The target is nicotinamide-nucleotide adenylyltransferase from Ignicoccus hospitalis.

Target sequence: MRALFPGRFQPFHKGHLAVVKWSLERVDELVIVVGSAQESHTLQNPMTAGERVLAIRRALEDEGIDLRKVYIIPVPDILMNSAWVAHVRTYVPPFEAVVTRNPLVKVLFEEAGYEVLEPPPFGREKYVATNIRALMALGDPKWEEMVPRAVAEIIKELGIIRRMRELSKRD

Starting nanobody binder, numbered sequentially rather than by an antibody scheme: EVQLVESGGGQVETGGSLRLSCQASGSVSSILREAWFRQRPGKEREFVATINLVEGEITYGSSVKGRFTISRDNAKSTVYLQMNSLKPEDTAVYYCYAFQRGGKSWGQGTQVTVSS

Structure prediction before any mutation:
């Protein structure tokens, strides 16, 4: 049985990691769908899709997750929600379920005949990507406590914090 | 509301074949996906095969791929599992499953026993 786990992962955080572990207890393979793959170099979407793939892969390696059970696939956005499921199907191998708490994702995939696996909130009030990015833009190192260590290392190695500060400068 | 009734279970020798049936009744027009699961002795329930009635897609569990075939008679609201080249490790209770608008339904299960 194979499930999708869609998200932007800007950045991949500890809540996301908990969902990956929870999902792999319930399915044989997981497809991590890196959504909005076309977005980068903004305060809301600081990382490229390739940078997000690298960070996710490193986090899963550090956690001892069997990468033979995981796909990491970037998928660009489209304008029409009603076409989203067919669009995703173009990029991913055949699947039976989607892992999400997002109501729109639930409705779209259920209407297309896919089962929804709804994970516990795993401290999602602590691990809100908007708050993590706000701390990153401020240079406040507290953001490092909210992401897996490997993700923090990748973000620092790639200069993502400096990128975000440059993007917030005014004349 | 959807009710599911499985049939066709029984005993068979290694290398044999069985065909399971699952007839759905009630609000059958609400069914979006049908599937077969099984529970082998001492194991958790595992995915066997599914048919997506919206997208038309069929998928199989890795342990049964190439040996088992799922099909559906839409007029009878009946899903089938053709099981060929049966092995002792296919011994399990087989469950029919339907995913529908407003819920999920399980059959009571049918026993399949594959003898050496």
């Amino acid at each position: 049985m194979r499930a999708l786990f869609p998200g932007r992962f800007q950045p991949f955080h500890k809540g996301h990691l908990a969902v990956v572990k929870w999902s792999l207890e319930r399915v044989d393979e997981l497809v991590i769908v890196v959504g909005s793959a076309q977005e980068s170099h903004t305060l809301q979407n600081p990382m490229t899709a390739g940078e997000r793939v690298l960070a996710i892969r490193r986090a899963l390696e550090d956690e001892g997750i069997d990468l033979r059970k995981v796909y990491i696939i970037p998928v660009p956005d489209i304008l029409m929600n009603s076409a989203w499921v067919a669009h995703v199907r173009t990029y991913v191998p055949p699947f039976e379920a989607v892992v999400t708490r997002n109501p729109l994702v639930k409705v779209l995939f259920e209407e297309a005949g896919y089962e929804v696996l709804e994970p516990p909130p795993f401290g999602r009030e602590k691990y809100v990507a908007t708050n993590i990015r706000a701390l990153m833009a401020l240079g406040d190192p507290k953001w490092e406590e909210m992401v897996p260590r490997a993700v923090a290392e990748i973000i620092k190695e790639l200069g993502i914090i400096r990128r975000m500060r440059e993007l917030s400068k005014r004349d | 509301e959807v009710q599911l009734v499985e049939s066709g279970g029984g005993q068979v020798e290694t290398g044999g074949s069985l065909r399971l049936s699952c007839q759905a009744s009630g609000s059958v027009s609400s069914i979006l996906r049908e599937a077969w699961f099984r529970q082998r002795p001492g194991k958790e329930r595992e995915f066997v095969a599914t048919i997506n009635l919206v997208e038309g897609e069929i998928t199989y569990g890795s342990s049964v791929k190439g040996r088992f075939t799922i099909s559906r008679d839409n007029a009878k609201s009946t899903v089938y599992l053709q099981m060929n080249s049966l092995k002792p490790e296919d011994t399990a209770v087989y469950y029919c499953y339907a995913f529908q608008r407003g819920g999920k339904s399980w059959g009571q299960g049918t026993q399949v026993t594959v003898s050496s």

Every structure and every effect on binding described here is a computed prediction, not a measurement.

Problem: If we make Val54Ile/Glu55Val in the binder's CDR2, do we lose affinity?

Solution: No, we are predicted to gain it, and this variant becomes the running best. Ile54 rests against target Ala112, where valine also reached Gly113. Val55 stays against target Arg89 but gives up glutamate's salt bridge to it and its contacts with Ala112 and Tyr114. Binder Arg33 gains a salt bridge to target Glu115, which may help offset those losses.

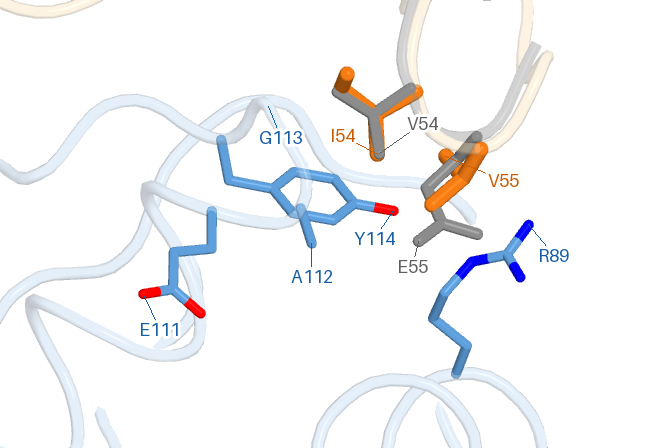
Val54Ile/Glu55Val near target Arg89, Ala112 and Tyr114, with old side chains gray, new ones orange and target residues blue. The close-ups each come from a single predicted structure, whose polar contacts are dashed; the text follows the consensus of the predictions, so the two can differ.

Problem: Is the Leu32Arg/Asn52Tyr variant a stronger binder than the running best?

Solution: No, it is predicted to be far weaker, with no reliable bound structure. In CDR1, Leu32 only grazes the target, whereas Asn52 in CDR2 hydrogen-bonds to the backbone of target Ala112 and Gly113. A bulky tyrosine probably cannot reproduce that close polar fit.

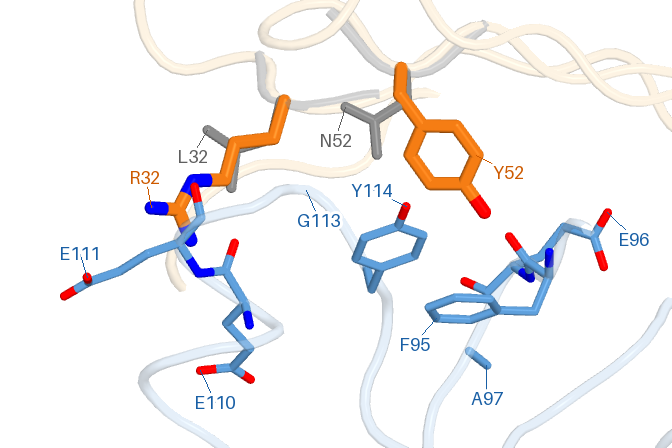
Leu32Arg/Asn52Tyr laid onto the earlier pose, near target Glu110, Gly113 and Tyr114.

Problem: How does Leu32Lys/Tyr97Arg/Phe99Leu alter the way the binder recognises the target?

Solution: Predicted recognition improves, and all three substitutions carry forward. In CDR3, Arg97 replaces tyrosine's hydrogen bond to target Glu115 with a salt bridge, while binder Arg33 loses its own. Leu99 keeps phenylalanine's contact with target Glu115 but not Gly113, and Lys32 stays peripheral. The new charge pairing is a plausible cause, though it is not tested alone.

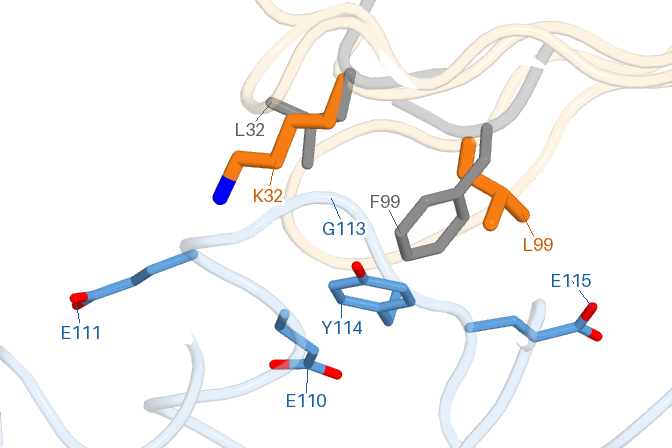
Leu32Lys and Phe99Leu near target Glu110, Gly113 and Glu115.

Problem: What would you expect Arg33Tyr/Val55Phe to do to the strength of binding, if anything?

Solution: The prediction is that it weakens greatly. In CDR1, Tyr33 lies against target Gly113 and Glu115 but lacks arginine's hydrogen bond to the Gly113 backbone. Phe55 spreads from target Arg89 onto Val85, Ala86, Ala112 and Tyr114, while binder Lys104 loses its salt bridge to target Glu115. Extra packing seems a poor exchange for these polar links.

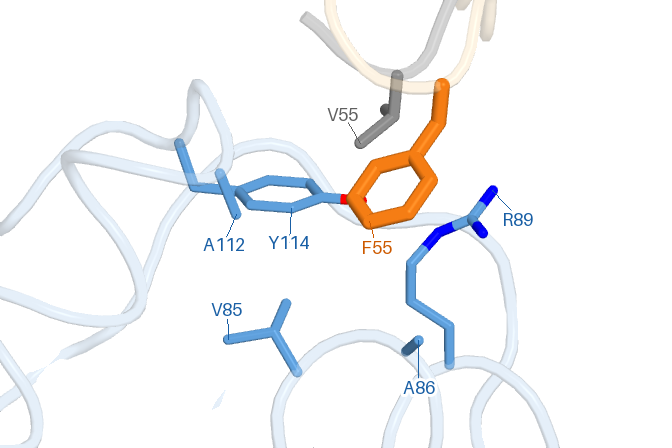
Val55Phe beside target Val85, Ala86, Arg89 and Tyr114.

Problem: May I ask whether the Asn52Val/Leu99Asn variant should bind worse than the running best?

Solution: Yes, it is expected to bind much worse, and its placement is uncertain. Valine has no amide to replace Asn52's bonds to the target backbone, and Asn99 puts a polar group where leucine leans on target Glu115. Either change could be responsible.

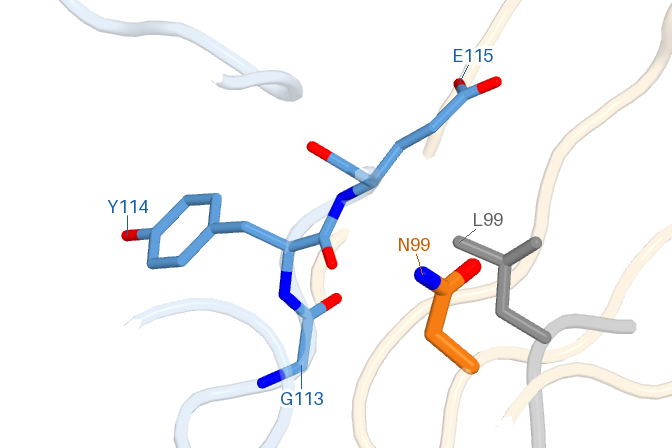
Leu99Asn near target Gly113, Tyr114 and Glu115.

Problem: If we make Lys32Leu/Thr59Tyr/Arg97His, do we lose affinity?

Solution: Yes, predicted affinity falls sharply. In CDR2, Tyr59 loses threonine's hydrogen bond to target Glu96, and the shorter, mostly neutral His97 only brushes target Glu115. Binder Arg33 takes up a salt bridge there but releases the target's Gly113 backbone. Binder position 32 stays marginal, so the lost polar contacts are the likelier cause.

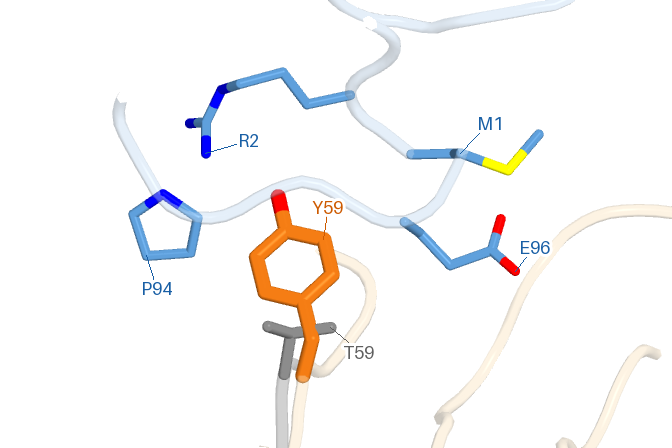
Thr59Tyr near target Met1, Arg2, Pro94 and Glu96.

Problem: Is the Arg33Met/Ile54Ala variant a stronger binder than the running best?

Solution: No, it is modelled as far weaker, and no dependable complex emerges. Methionine's side chain cannot donate Arg33's hydrogen bond to target Gly113, and alanine removes most of the bulk that Ile54 sets against target Ala112 and Gly113. Both may matter.

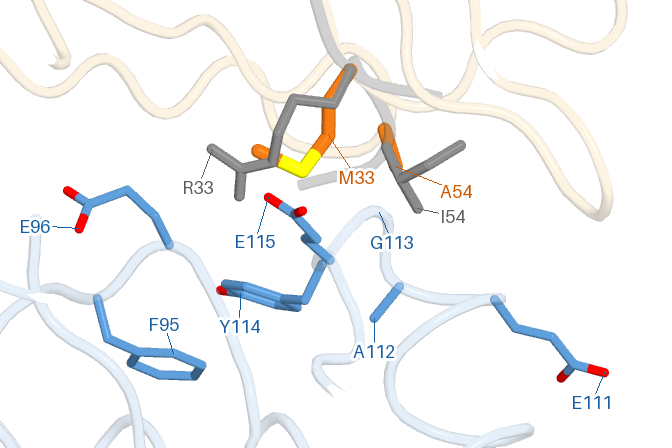
Arg33Met/Ile54Ala laid onto the earlier pose, near target Glu96, Ala112 and Gly113.

Problem: How does Val55Phe/Leu99Ile alter the way the binder recognises the target?

Solution: Predicted recognition worsens. Ile99 touches target Glu115 as leucine does, and Phe55 reaches beyond target Arg89 to Val85, Ala112 and Tyr114. However, binder Asn52 loses its hydrogen bond and packing with target Gly113. Both variants containing Phe55 loosen Asn52, suggesting that the ring disturbs how CDR2 sits.

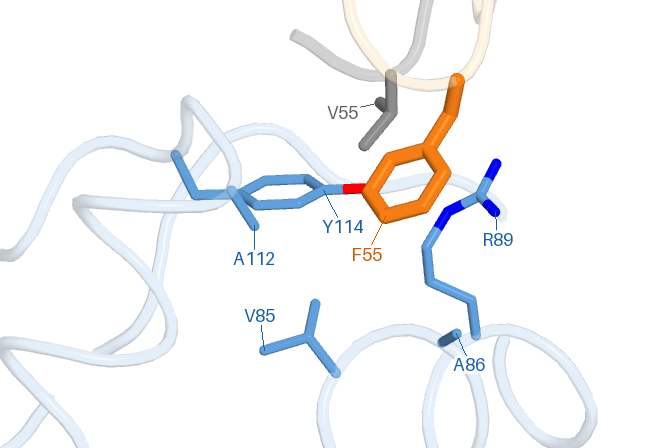
Val55Phe beside target Val85, Arg89, Ala112 and Tyr114.

Problem: Kindly tell me what you would expect Arg33Gly/Leu99Ala to do to binding.

Solution: It is expected to weaken it severely. Neither Gly33 nor Ala99 keeps a stable contact, so the hydrogen bond to target Gly113 and the packing against Glu115 disappear. These residues are probably too small to reach, and new packing of binder Thr59 on target Glu96 does not compensate.

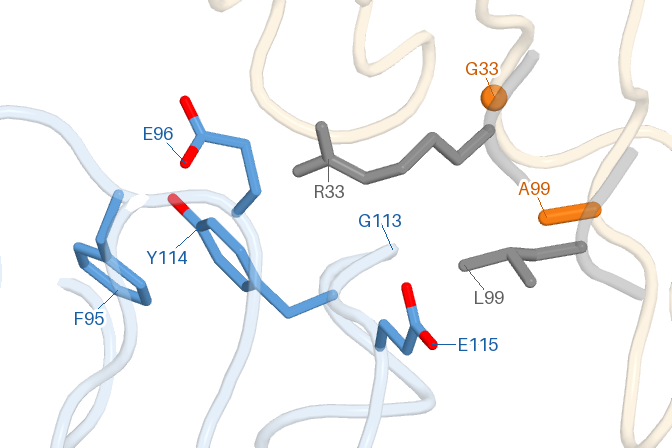
Arg33Gly/Leu99Ala near target Glu96, Gly113 and Glu115.

Problem: Should the Ile54Gly/Val55Gly/Glu57Ile variant bind worse than the running best?

Solution: Yes, far worse by prediction, with no convincing placement. The glycines remove side chains that meet target Ala112, Gly113 and Arg89, and may make CDR2 floppier. Isoleucine also cannot supply binder Glu57's salt bridge to target Arg89 or its hydrogen bond to Tyr114.

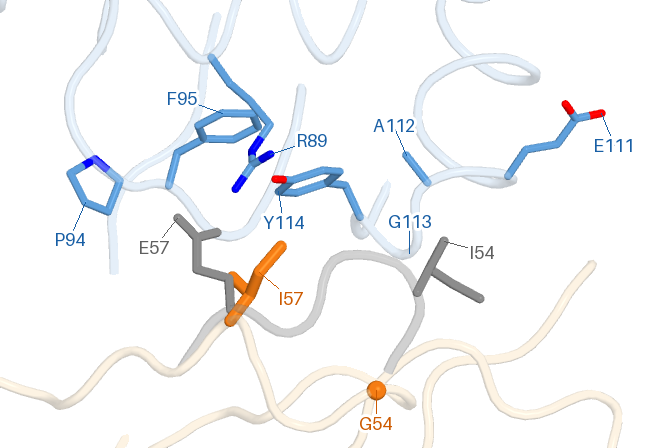
Ile54Gly and Glu57Ile laid onto the earlier pose, near target Arg89, Ala112 and Tyr114.

Problem: If we make Thr50Pro/Ile54His, do we lose affinity?

Solution: Yes, computed affinity drops steeply, and the bound arrangement is uncertain. Binder Thr50 hardly reaches target Glu96, but proline could distort the backbone at the start of CDR2. Histidine puts a polar ring where Ile54 fits against target Ala112 and Gly113, which may add to the cost.

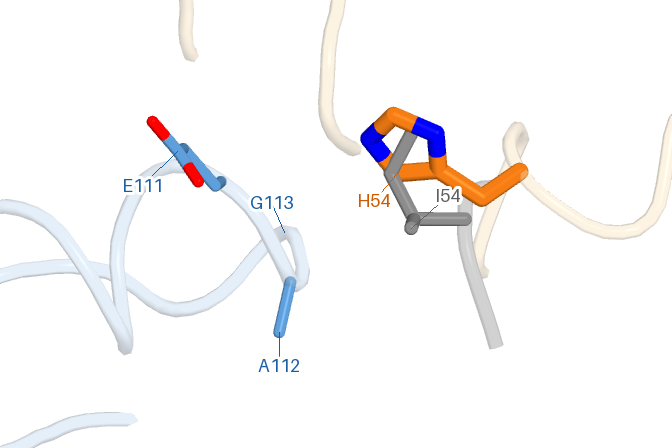
Ile54His laid onto the earlier pose, near target Glu111, Ala112 and Gly113.

Problem: Is the Arg33Ser/Arg101Ile variant a stronger binder than the running best?

Solution: Yes, it is predicted to be stronger and becomes the running best. Ser33 keeps the hydrogen bond to the backbone of target Gly113 and also nestles against that residue, so arginine's length and charge seem unnecessary. In CDR3, Arg101 has no lasting contact, whereas Ile101 lies against target Glu110 and Glu111, presumably along their carbon stems. Either substitution may supply the gain.

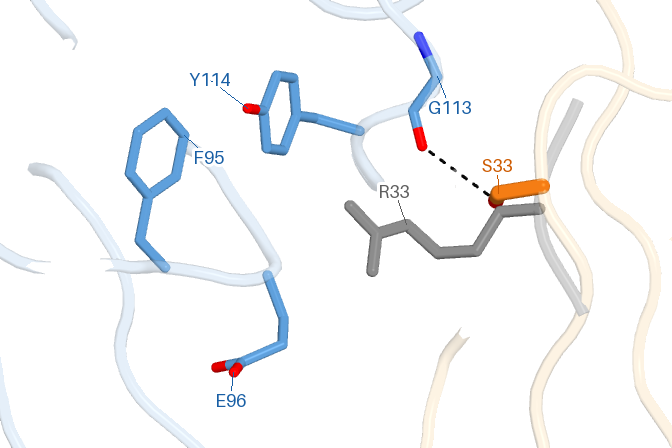
Arg33Ser near target Glu96, Gly113 and Tyr114.

Problem: How does Ile54Phe/Glu57Tyr alter the way the binder recognises the target?

Solution: Modelled recognition worsens. Phe54 adds target Glu111 to the Ala112 contact. Binder Glu57 by now only skims the surface, while Tyr57 meets target Arg89 and hydrogen-bonds to Tyr114 and the Phe95 backbone. Binder Ile101 loses target Glu110, but the contacts do not readily explain the decline.

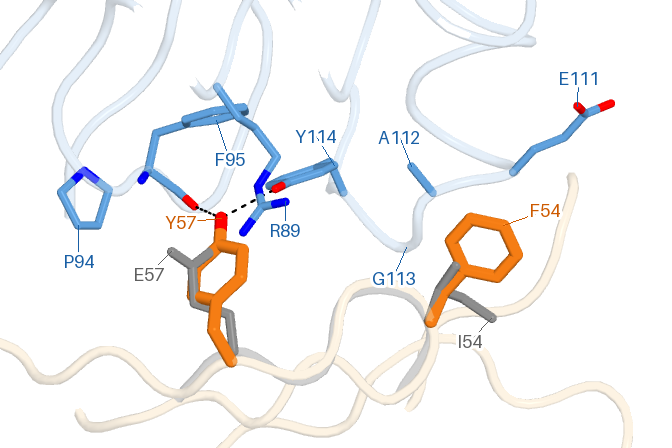
Ile54Phe/Glu57Tyr near target Arg89, Phe95, Ala112 and Tyr114.

Problem: What, if anything, would you expect Thr59Ile/Leu99Trp to do to binding strength?

Solution: A large weakening is predicted. Ile59 covers target Pro94, Phe95 and Glu96 but lacks the hydroxyl that bonds to Glu96. Trp99 extends from target Glu115 across Glu110, Gly113 and Tyr114, while binder Ser33 loses its hydrogen bond and Ile101 its contact with target Glu111. Added bulk again seems not to repay lost hydrogen bonds.

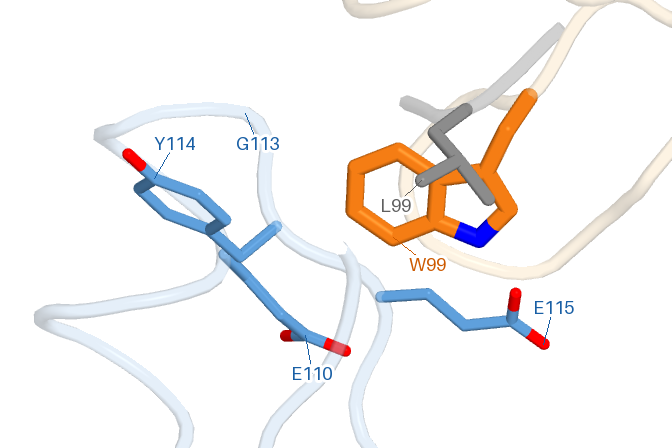
Leu99Trp beside target Glu110, Gly113, Tyr114 and Glu115.

Problem: May I ask whether the Asn52Asp/Ile54Val variant should bind worse than the running best?

Solution: Yes, it is computed to bind much worse and cannot be placed reliably. Aspartate has Asn52's shape but cannot donate hydrogen bonds to the backbone of target Ala112 and Gly113, and it brings negative charge to an acidic surface. Val54 contacts the target in the starting design, so Asp52 is the likelier cause.

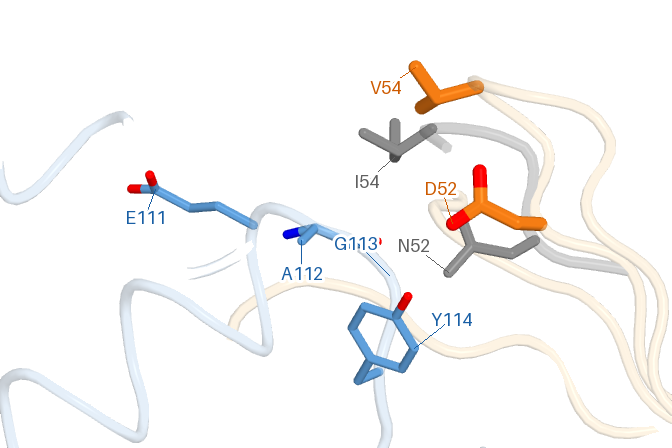
Asn52Asp/Ile54Val laid onto the earlier pose, near target Glu111, Ala112 and Gly113.

Problem: If we make Ser33Pro/Asn52Gln/Val55Thr, do we lose affinity?

Solution: Yes, predicted affinity falls heavily, leaving no trustworthy structure. Proline removes the Ser33 hydroxyl beside target Gly113, and glutamine may carry the amide of position 52 too far to meet the target backbone. Thr55 also adds polarity where valine touches target Arg89. These effects cannot be separated.

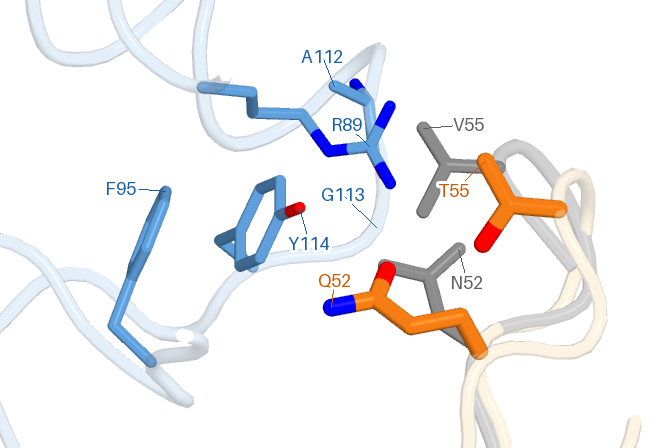
Asn52Gln and Val55Thr laid onto the earlier pose, near target Arg89, Ala112 and Gly113.

Problem: Is the Ser33Leu/Asn52Leu/Arg97Lys variant a stronger binder than the running best?

Solution: No, it is expected to be far weaker, and its position on the target is unresolved. Lys97 retains the charge that arginine pairs with target Glu115, so suspicion falls on the leucines, whose side chains cannot hydrogen-bond to the target backbone as Ser33 and Asn52 do.

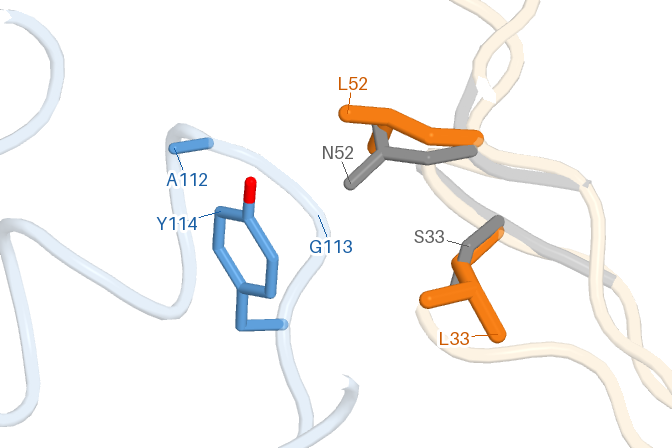
Ser33Leu and Asn52Leu laid onto the earlier pose, near target Ala112, Gly113 and Tyr114.

The best design overall carries Leu32Lys/Arg33Ser/Val54Ile/Glu55Val/Tyr97Arg/Phe99Leu/Arg101Ile. It is predicted to bind far better than the start, with a confidently modelled interface.

Final sequence: EVQLVESGGGQVETGGSLRLSCQASGSVSSIKSEAWFRQRPGKEREFVATINLIVGEITYGSSVKGRFTISRDNAKSTVYLQMNSLKPEDTAVYYCRALQIGGKSWGQGTQVTVSS

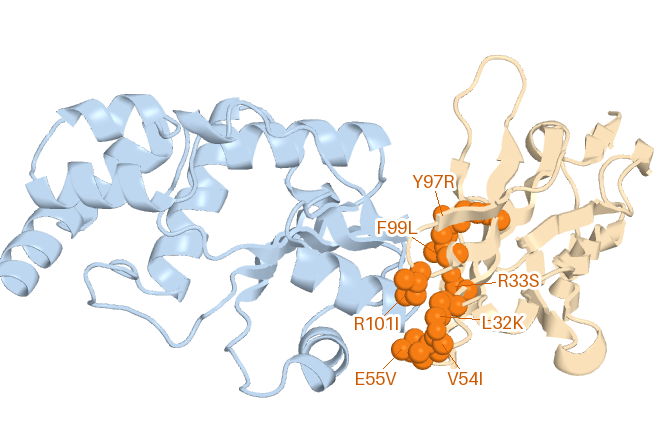
The whole final complex, with the target pale blue, the binder pale orange and side chains that differ from the start as orange spheres.

The predictions favor a binder that hydrogen-bonds to the target backbone at Ala112 and Gly113, using Asn52 and a donor such as serine at position 33. They also favor positive Arg97 and Lys104 opposite target Glu115, and the Thr59 hydroxyl opposite target Glu96. Around these, medium-sized aliphatic side chains do best: Ile54 on target Ala112, Val55 on target Arg89, Leu99 on target Glu115, and Ile101 on target Glu110 and Glu111. Framework Phe47, never varied, covers target Met1 and Glu96.

Because substitutions always come in groups, each position's role is an inference. Still, the predictions argue against replacing binder Asn52, trimming contact residues to glycine or alanine, or introducing aromatic rings at binder positions 33, 54, 55, 57, 59 and 99, even where they touch more of the target.